# A minibinder against GltR

## The starting design

The target is GltR, an HTH-type transcriptional regulator from Sporomusaceae.

Target sequence: MELRQLQIFYAAAQTLNFTKAGLKLGYAQSNITGQIRQLEDELQVKLFERMGRGIQLTHDGQKFLENVKHILDLCTKAKGEFLPQVVRGVLNIGAAETVCVYRLPQILTEYRKLYPQVEIRVQTESCEHFFELIKASTIDVALVLTDSVKAPEMTVRTLHDEQLTAVASPFHPLARQKKITPQALAGHCLITTLPGCGYRPLILAMFKEQAVKPGAVMELSSIGAIRQCTICGLGIAFLPKIAVTDDIDRNNLLELDWCGPAFKVRTQLIYHREKWLTPAMRAFIELAGANPYSPDSRDAV

Starting binder, 73 residues: MEEKLIKLFKEVAKELFGDLEFEVEAIAFREDKAILYAKDKDGNEIAFIYQYDDGLVFVHYKNRKYEKEVPKQ

Backbone model:
């Protein structure tokens, strides 16, 4: 098994077209096909199958792709140690939506000034998916918002303690009340995130532990939608303070006088504990761990 | 204090809505703002919010929000 064959396989898997893979690599289609067949013969499996006018990965092809990506990435990282120290390449970031909207932009503004040759790619996913994406090297680092990360394969760094606050419109009946206990939430509509959100389980656990039943649960996929429905008076929400500061300042929302449990959540940076860090990843991890509003964070020097 | 705030909110209501009559239902004091809850004679809810540091009054009425700059109290 040769690295050239793995590069050919990777290009073919990305293009799903042997002619396009050949054009990308500067090889004839017959060379691409021949190298793939040799690889399949060595592995004793089919990696591709015919699919109409094109090709698709088999189940075994998809399994092999995950390993090939790791191998080729490690080769690039090893070679990069001996090249000139211009930070470049692709940085794949996963971020929980709240972090992506309210924390990540400030970090990326500074990162782009310092490392303009890095292509930044960002995707939003549920927190539980990030562990699989990091293990598969589909993303390099993730930013999550939860109470804890239970993943022994990951390095976890806390970036911010986050305040989770209860909010409602000024006209919501609870907006007038003082010292609101969990029991006072009974019968009111809870507007919340979908399953997979890092802090949703804390909110729902409180309702269960206190034996309190909301009048309805409205689940929305977007923090923006949750904010707007809450502003319109459709219910109450528990949201990170950073997501609702402007709404509170403009008096579209009021913070409830909450006397229930404090929800201990944190913005956390995660990456694989044992994988080698590229210069782009190391630069991001160090920058995200510094105060993003301190341009002289050279205190590490 | 309450009388002064009620007077302020009546003046703001006059400037925004003219001769609007409303009945005060409650006053709430918070660390950063004061809130007056009222109803007009048709039963429509009104909320007046005085933001202490900004010298602004916000009014929520008939599904609209209004803002009015006022002398600081």
């Amino acid at each position: 098994m040769e690295l050239r064959q793995l590069q050919i396989f990777y290009a073919a898997a990305q293009t799903l077209n042997f002619t396009k893979a050949g054009l990308k690599l500067g090889y004839a289609q017959s060379n691409i096909t021949g190298q793939i067949r040799q690889l399949e013969d060595e592995l004793q499996v089919k990696l591709f199958e015919r699919m109409g006018r094109g090709i698709q990965l088999t189940h075994d092809g998809q399994k092999f792709l995950e390993n090939v990506k790791h191998i080729l990435d490690l080769c690039t990282k090893a070679k990069g140690e001996f090249l000139p120290q211009v930070v470049r390449g692709v940085l794949n970031i996963g971020a929980a939506e709240t972090v992506c909207v309210y924390r990540l932009p400030q970090i990326l503004t500074e990162y782009r000034k310092l490392y303009p040759q890095v292509e930044i790619r960002v995707q939003t996913e549920s927190c539980e998916h990030f562990f699989e994406l990091i293990k598969a090297s589909t993303i390099d680092v993730a930013l999550v918002l939860t109470d804890s990360v239970k993943a022994p394969e990951m390095t976890v760094r806390t970036l911010h303690d986050e305040q989770l606050t209860a909010v409602a419109s000024p006209f919501h009946p609870l907006a007038r009340q003082k010292k609101i206990t969990p029991q006072a939430l009974a019968g009111h509509c809870l507007i919340t995130t979908l399953p997979g959100c890092g802090y949703r389980p804390l909110i729902l656990a409180m309702f269960k532990e206190q034996a309190v039943k909301p009048g309805a649960v409205m689940e929305l996929s977007s923090i923006g939608a949750i904010r707007q429905c809450t502003i319109c008076g459709l219910g109450i929400a528990f949201l990170p303070k950073i997501a609702v500061t402007d709404d509170i300042d403009r008096n579209n929302l009021l913070e409830l006088d909450w006397c229930g449990p404090a929800f201990k959540v944190r913005t956390q940076l995660i990456y694989h504990r044992e994988k080698w860090l590229t210069p782009a990843m190391r630069a991001f991890i160090e920058l995200a761990g510094a105060n993003p509003y301190s341009p002289d964070s050279r205190d590490a020097v | 204090m309450e009388e002064k705030l009620i007077k302020l909110f009546k003046e703001v209501a006059k400037e925004l809505f003219g001769d609007l009559e409303f009945e005060v239902e409650a006053i709430a004091f918070r660390e950063d703002k004061a809130i007056l809850y009222a109803k007009d004679k048709d039963g429509n809810e009104i909320a007046f919010i005085y933001q202490y540091d900004d010298g602004l009054v916000f009014v929520h009425y008939k599904n609209r929000k209004y803002e009015k700059e006022v002398p600081k109290q």

All structures and outcomes here are computed, and no experiment supports the statements about binding.

The binder lays a beta sheet across two stretches of the target, P170 to R176 and R250 to E255. At the first, binder E25 forms a salt bridge with target R176, Y37 lies against that arginine, and E45, A47, I49 and H60 cover the target's P170 and F171. At the second, binder K33, Q51 and H60 hydrogen-bond to target N251, while R30 and I35 rest on target L254.

Each step mutates the best design so far, called the reference, and is judged against it. Mutations always name binder residues.

## The sheet from R176 to L254

Step 1, E25Y with A47K, is predicted to destabilize the complex severely. No reliable pose emerges. Tyrosine cannot keep the strand 1 salt bridge to target R176, and lysine puts a long, charged chain on strand 3 where alanine met target F171. Either could be responsible.

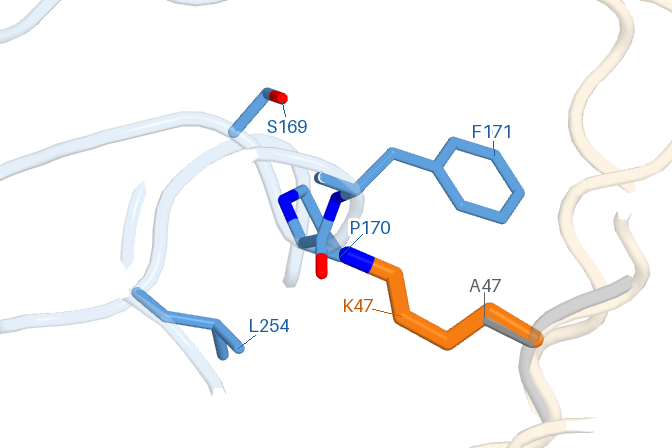
A47K laid onto the earlier pose near target P170 and F171, with the old side chain gray, the new one orange and target residues blue. Throughout, dashed lines are the polar contacts of just the one model drawn; some don't hold up in repeat predictions, and the text doesn't count them.

Step 2 pairs E25L with Q51L and is predicted to bind far worse, again without a dependable pose. Leucine can neither pair with the charge of target R176 nor replace the hydrogen bond from strand 3 to target N251, so both losses may matter.

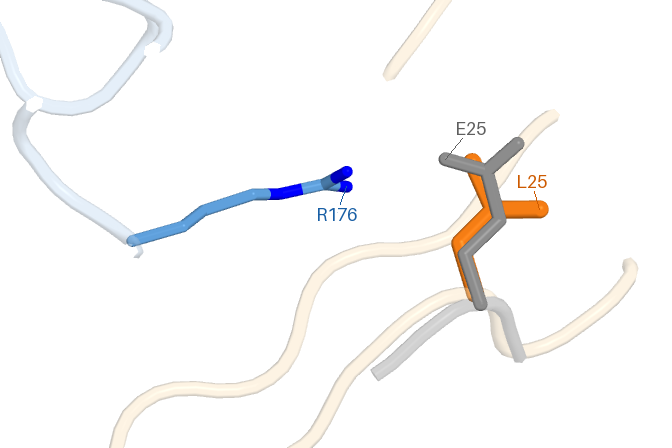
E25L laid onto the earlier pose beside target R176.

In step 3, R30F and I35M are predicted to impair binding greatly. The model cannot place this variant with confidence. Binder R30 reached from a loop to the backbone of target A175 and E255, making hydrogen bonds that a phenyl ring cannot. Methionine may also fit target L254 less well than the branched isoleucine of strand 2.

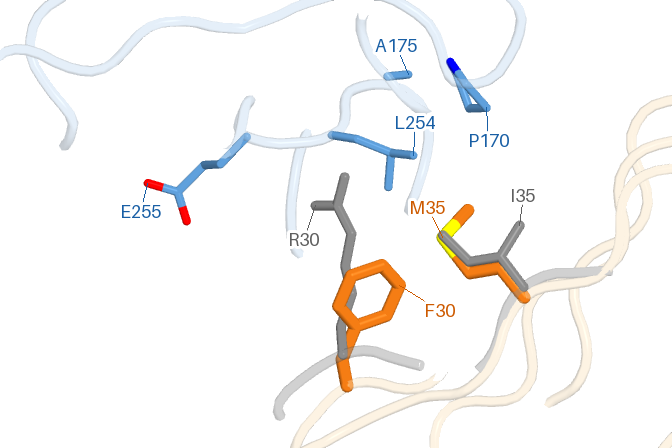
R30F and I35M laid onto the earlier pose near target A175, L254 and E255.

Step 4, A28Q, is predicted to stabilize the complex. The strand 1 alanine had no lasting target contact, whereas glutamine hydrogen-bonds to the backbone of target A175 and R176. Its length and amide group probably let it use backbone atoms that were out of reach. Binder E45 also gains a salt bridge with R176. This design becomes the reference.

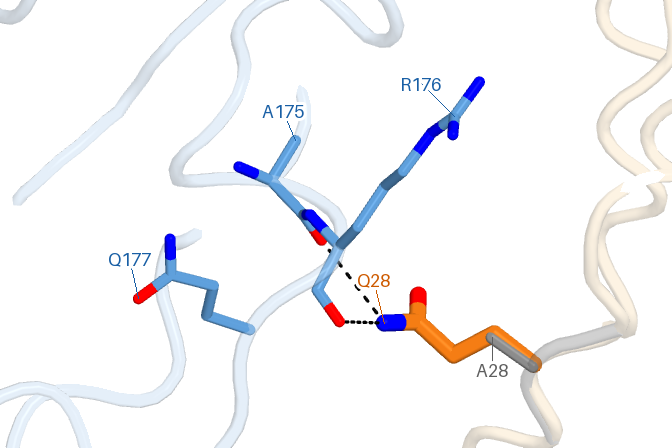
A28Q beside target A175, R176 and Q177, with the old binder laid onto the new pose.

In step 5, D53K leaves predicted binding about the same. Neither residue at this loop position holds a target contact, which may be why reversing the charge matters little. Binder Q51 picks up a hydrogen bond to the backbone of target D249, but the mutation is not kept.

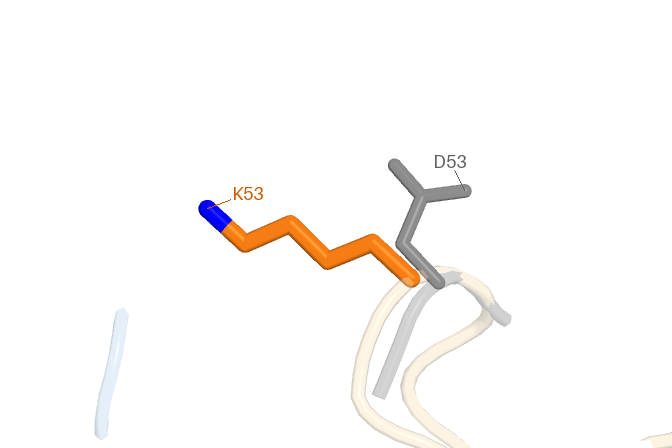
D53K, with no target residue close enough to draw.

## The P170–F171 patch and the sheet's edges

Step 6, A47L with H60Y, is predicted to bind worse. Leucine touches target P170 as well as F171. On strand 4, tyrosine keeps the histidine's bond to the target N251 backbone but trades packing on P170 for N251. Binder Y37 moves its hydrogen bond from P170 to target A175, Q28 loses its bond to A175, and R30 leaves target L254. The added bulk may be displacing neighboring contacts.

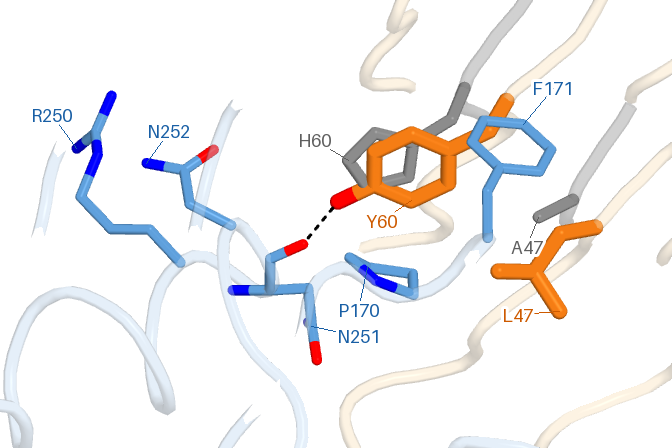
A47L and H60Y near target P170, F171 and N251.

E67M, step 7, is predicted to destabilize the complex greatly. In the reference, this strand 5 glutamate forms a salt bridge with target R53, while methionine finds no steady partner. Binder I49 gains contact with target P170, but Q28, R30 and A47 lose contacts with target A175, L254 and F171, respectively. The charge pair may help seat the whole sheet.

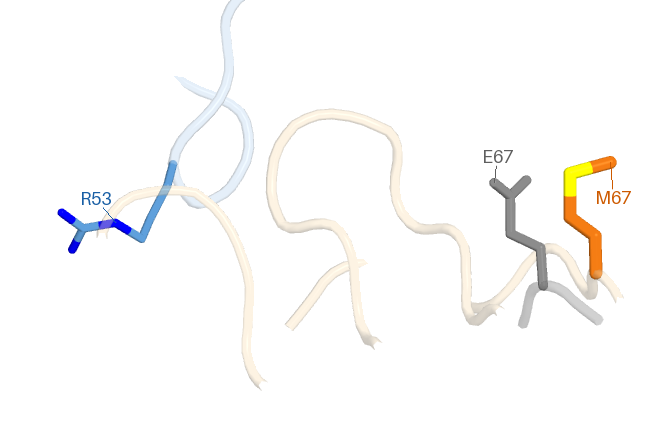
E67M beside target R53.

With E45N and L56M, step 8 is predicted to impair binding. Asparagine on strand 3 still lies against target F171 but cannot keep the salt bridge to R176. Methionine on strand 4 gives up the leucine's contact with target R53. The effects of these losses cannot be separated.

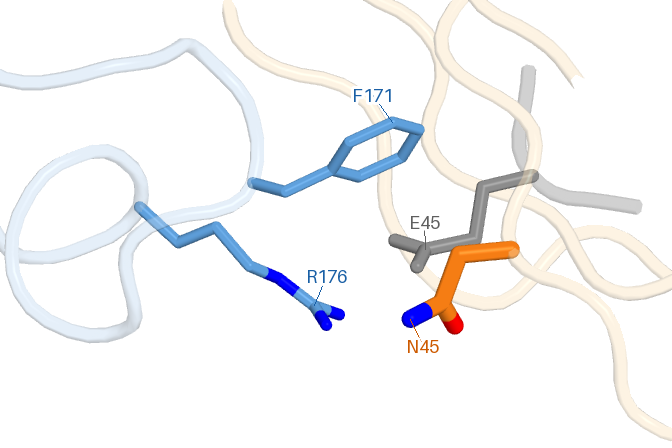
E45N near target F171 and R176.

Step 9 combines Q28L and K33N and is predicted to bind far worse. No trustworthy pose is found. Leucine lacks the amide that bonded to the backbone of target A175 and R176. On strand 2, asparagine is probably too short to reach target N251 and the I248 backbone as lysine did.

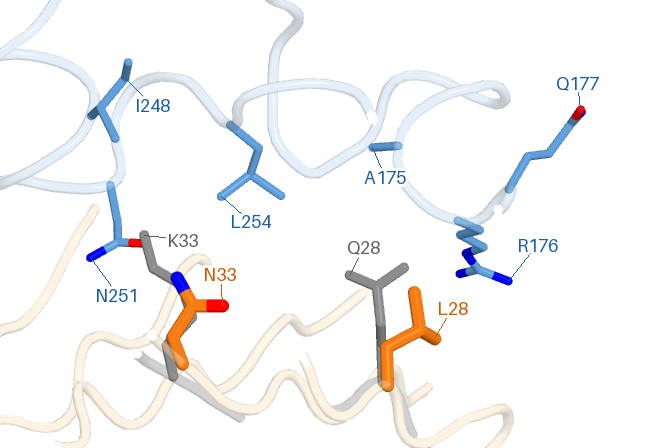
Q28L and K33N near target A175, R176, I248 and N251.

For step 10, L56R with K65L, the complex is predicted to be about as stable as before. The pose shifts, however. Binder position 65, on strand 5, exchanges hydrogen bonds to target R250 and N252 for packing on target C100 and V122 and a backbone bond to V122. The new arginine leaves target R53 and sits near the like charge of target R112. Binder Q28 and E45 lose their links to target R176. Gains and losses seem to cancel, and the reference stands.

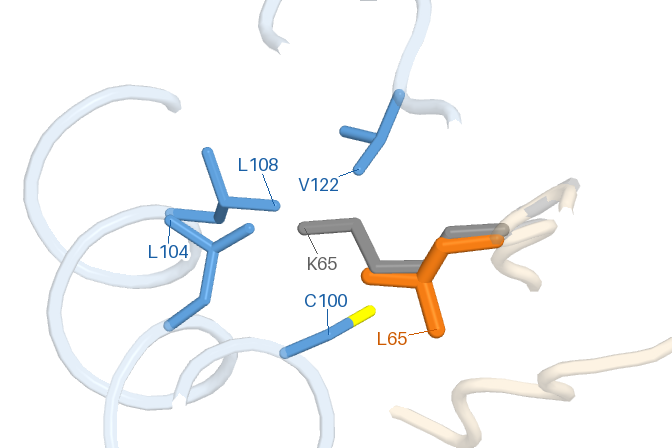
K65L near target C100, L104, L108 and V122, with the old binder laid onto the new pose.

Step 11, E25L with E67Q, is predicted to impair binding severely. Leucine only grazes target R176, and glutamine does not hold target R53, so both salt bridges disappear. Binder R30 lets go of target A175 and L254, Y37 switches its bond from target P170 to A175, and I49 settles on P170. As in step 7, removing acidic side chains appears to unsettle other contacts.

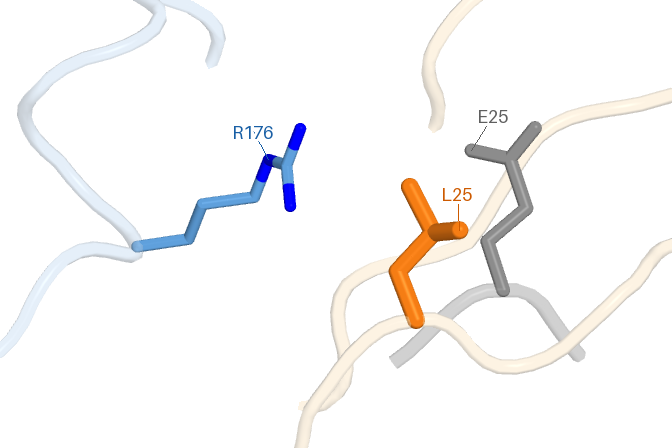
E25L beside target R176.

## Contacts around N251, F171 and R176

H60Q, in step 12, is predicted to bind far worse. Like histidine, glutamine lies against target P170 and F171 and bonds to the N251 backbone, so the contacts do not explain the result. The compact, rigid histidine ring may simply fit better than either a flexible amide or the larger tyrosine of step 6.

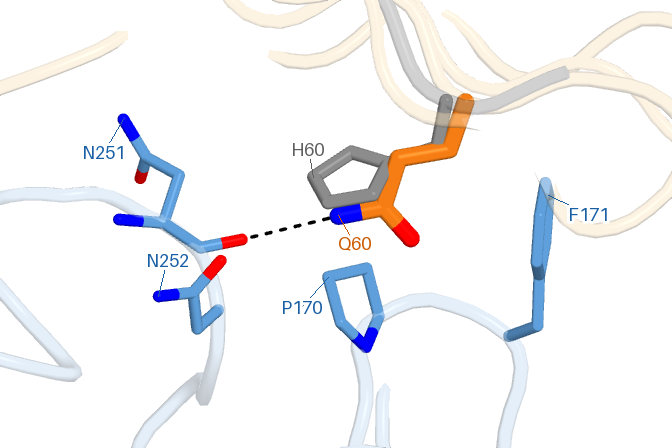
H60Q among target P170, F171, N251 and N252.

Step 13, F58W with E67K, is predicted to destabilize the complex. Tryptophan on strand 4 covers target R250 and N251, as phenylalanine did. Lysine cannot form the salt bridge with target R53, a likely cause given the other mutations at position 67.

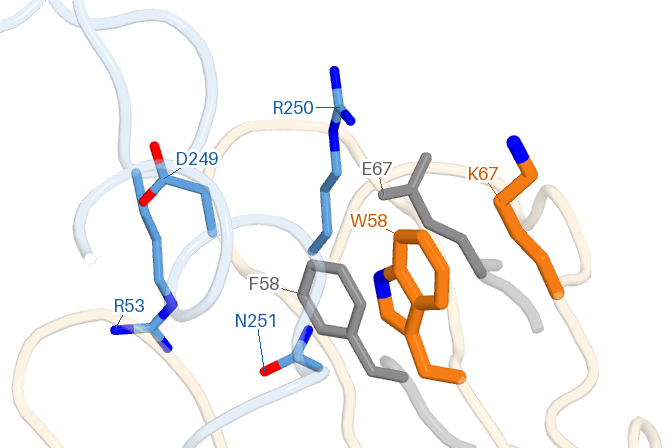
F58W and E67K near target R53, R250 and N251.

In step 14, A47W and K65D are predicted to impair binding greatly. The variant has no convincing pose. Tryptophan may be too large for the space alanine occupied against target F171. Aspartate cannot donate the hydrogen bonds that lysine made to target N252 and the R250 backbone, although step 10 shows that this lysine can be replaced in a shifted pose.

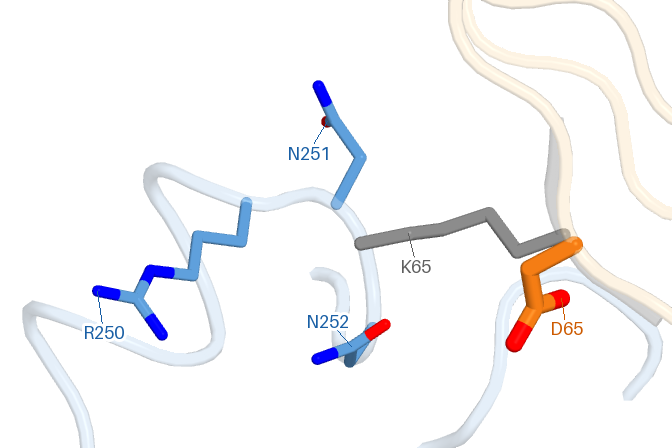
K65D laid onto the earlier pose near target R250, N251 and N252.

Step 15, Y37W with E45D, is predicted to improve binding. On strand 2, tryptophan keeps the hydrogen bond to the target P170 backbone and spreads over A175 as well as R176. The shorter aspartate stays on target F171 but loses the salt bridge to R176, so that bridge is not essential. Binder Q28 and R30 lose contacts with target A175 and L254, respectively. The broader ring may outweigh these losses, though neither mutation is tested alone. Both enter the reference.

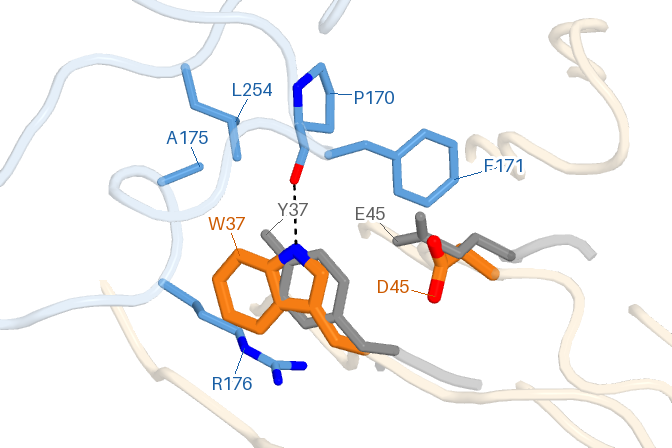
Y37W and E45D near target P170, F171, A175 and R176.

Step 16, E11K, is predicted to leave binding essentially unchanged. This position in the binder's first helix has no steady target contact with either charge, and the mutation is dropped.

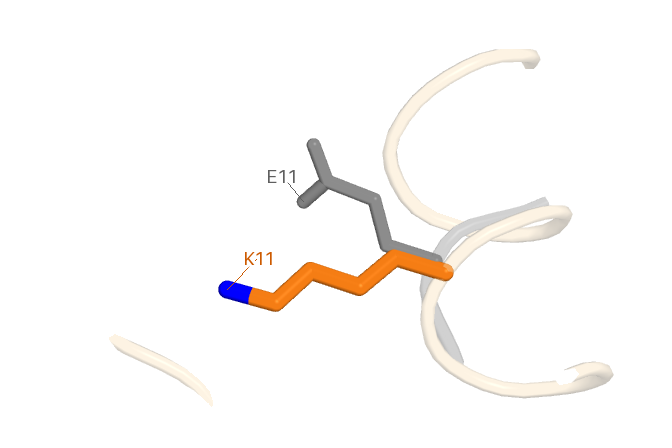
E11K, with no target residue near enough to show.

With A26Q and A47V, step 17 is predicted to bind better. On strand 1, alanine only brushed target R176, while glutamine lies along it and hydrogen-bonds to both its side chain and its backbone. Valine extends the contact at position 47 from target F171 to P170, perhaps filling the space without the crowding of larger residues. Either mutation may contribute, and both are kept.

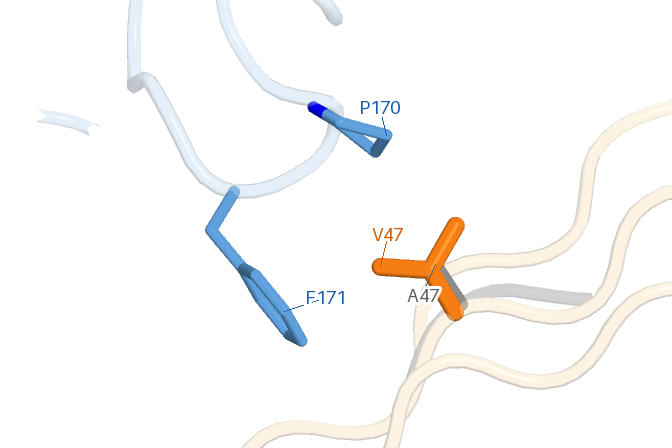
A47V against target P170 and F171.

## The resulting complex

The best design carries A26Q, A28Q, Y37W, E45D and A47V. It has a confidently modelled interface and is predicted to bind far better than the starting design.

Final sequence: MEEKLIKLFKEVAKELFGDLEFEVEQIQFREDKAILWAKDKDGNDIVFIYQYDDGLVFVHYKNRKYEKEVPKQ

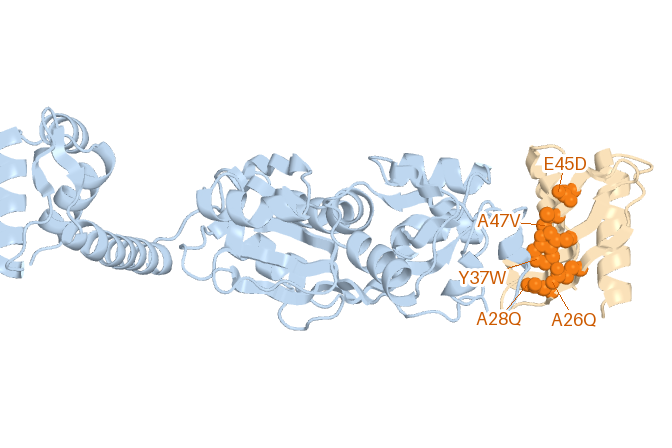
The final complex, with the target pale blue, the binder pale orange and side chains that differ from the start as orange spheres.

## What GltR wants from a binder

Around target R176, the predictions favor an acid at binder position 25, glutamines at 26 and 28 for hydrogen bonding, and a broad aromatic ring at 37. Over target P170 and F171, they favor a small hydrophobic residue at 47 and histidine at 60, with aspartate accommodated at 45.

Near target N251, the best design retains binder K33, Q51 and K65 for hydrogen bonds and I49 and F58 for packing. Binder I35 covers target L254, and R30 bonds to the target backbone nearby. Support for these choices is less direct, since they are changed only in pairs or not at all. Glutamate is favored at binder position 67, probably for its pairing with target R53 in earlier references.

The predictions argue against removing the acids at 25 and 67, replacing H60, putting long or bulky residues at 47, and swapping the hydrogen-bonding side chains on strands 1 to 3 for hydrophobic ones. Charge reversals away from the interface, at binder positions 11 and 53, bring no predicted benefit.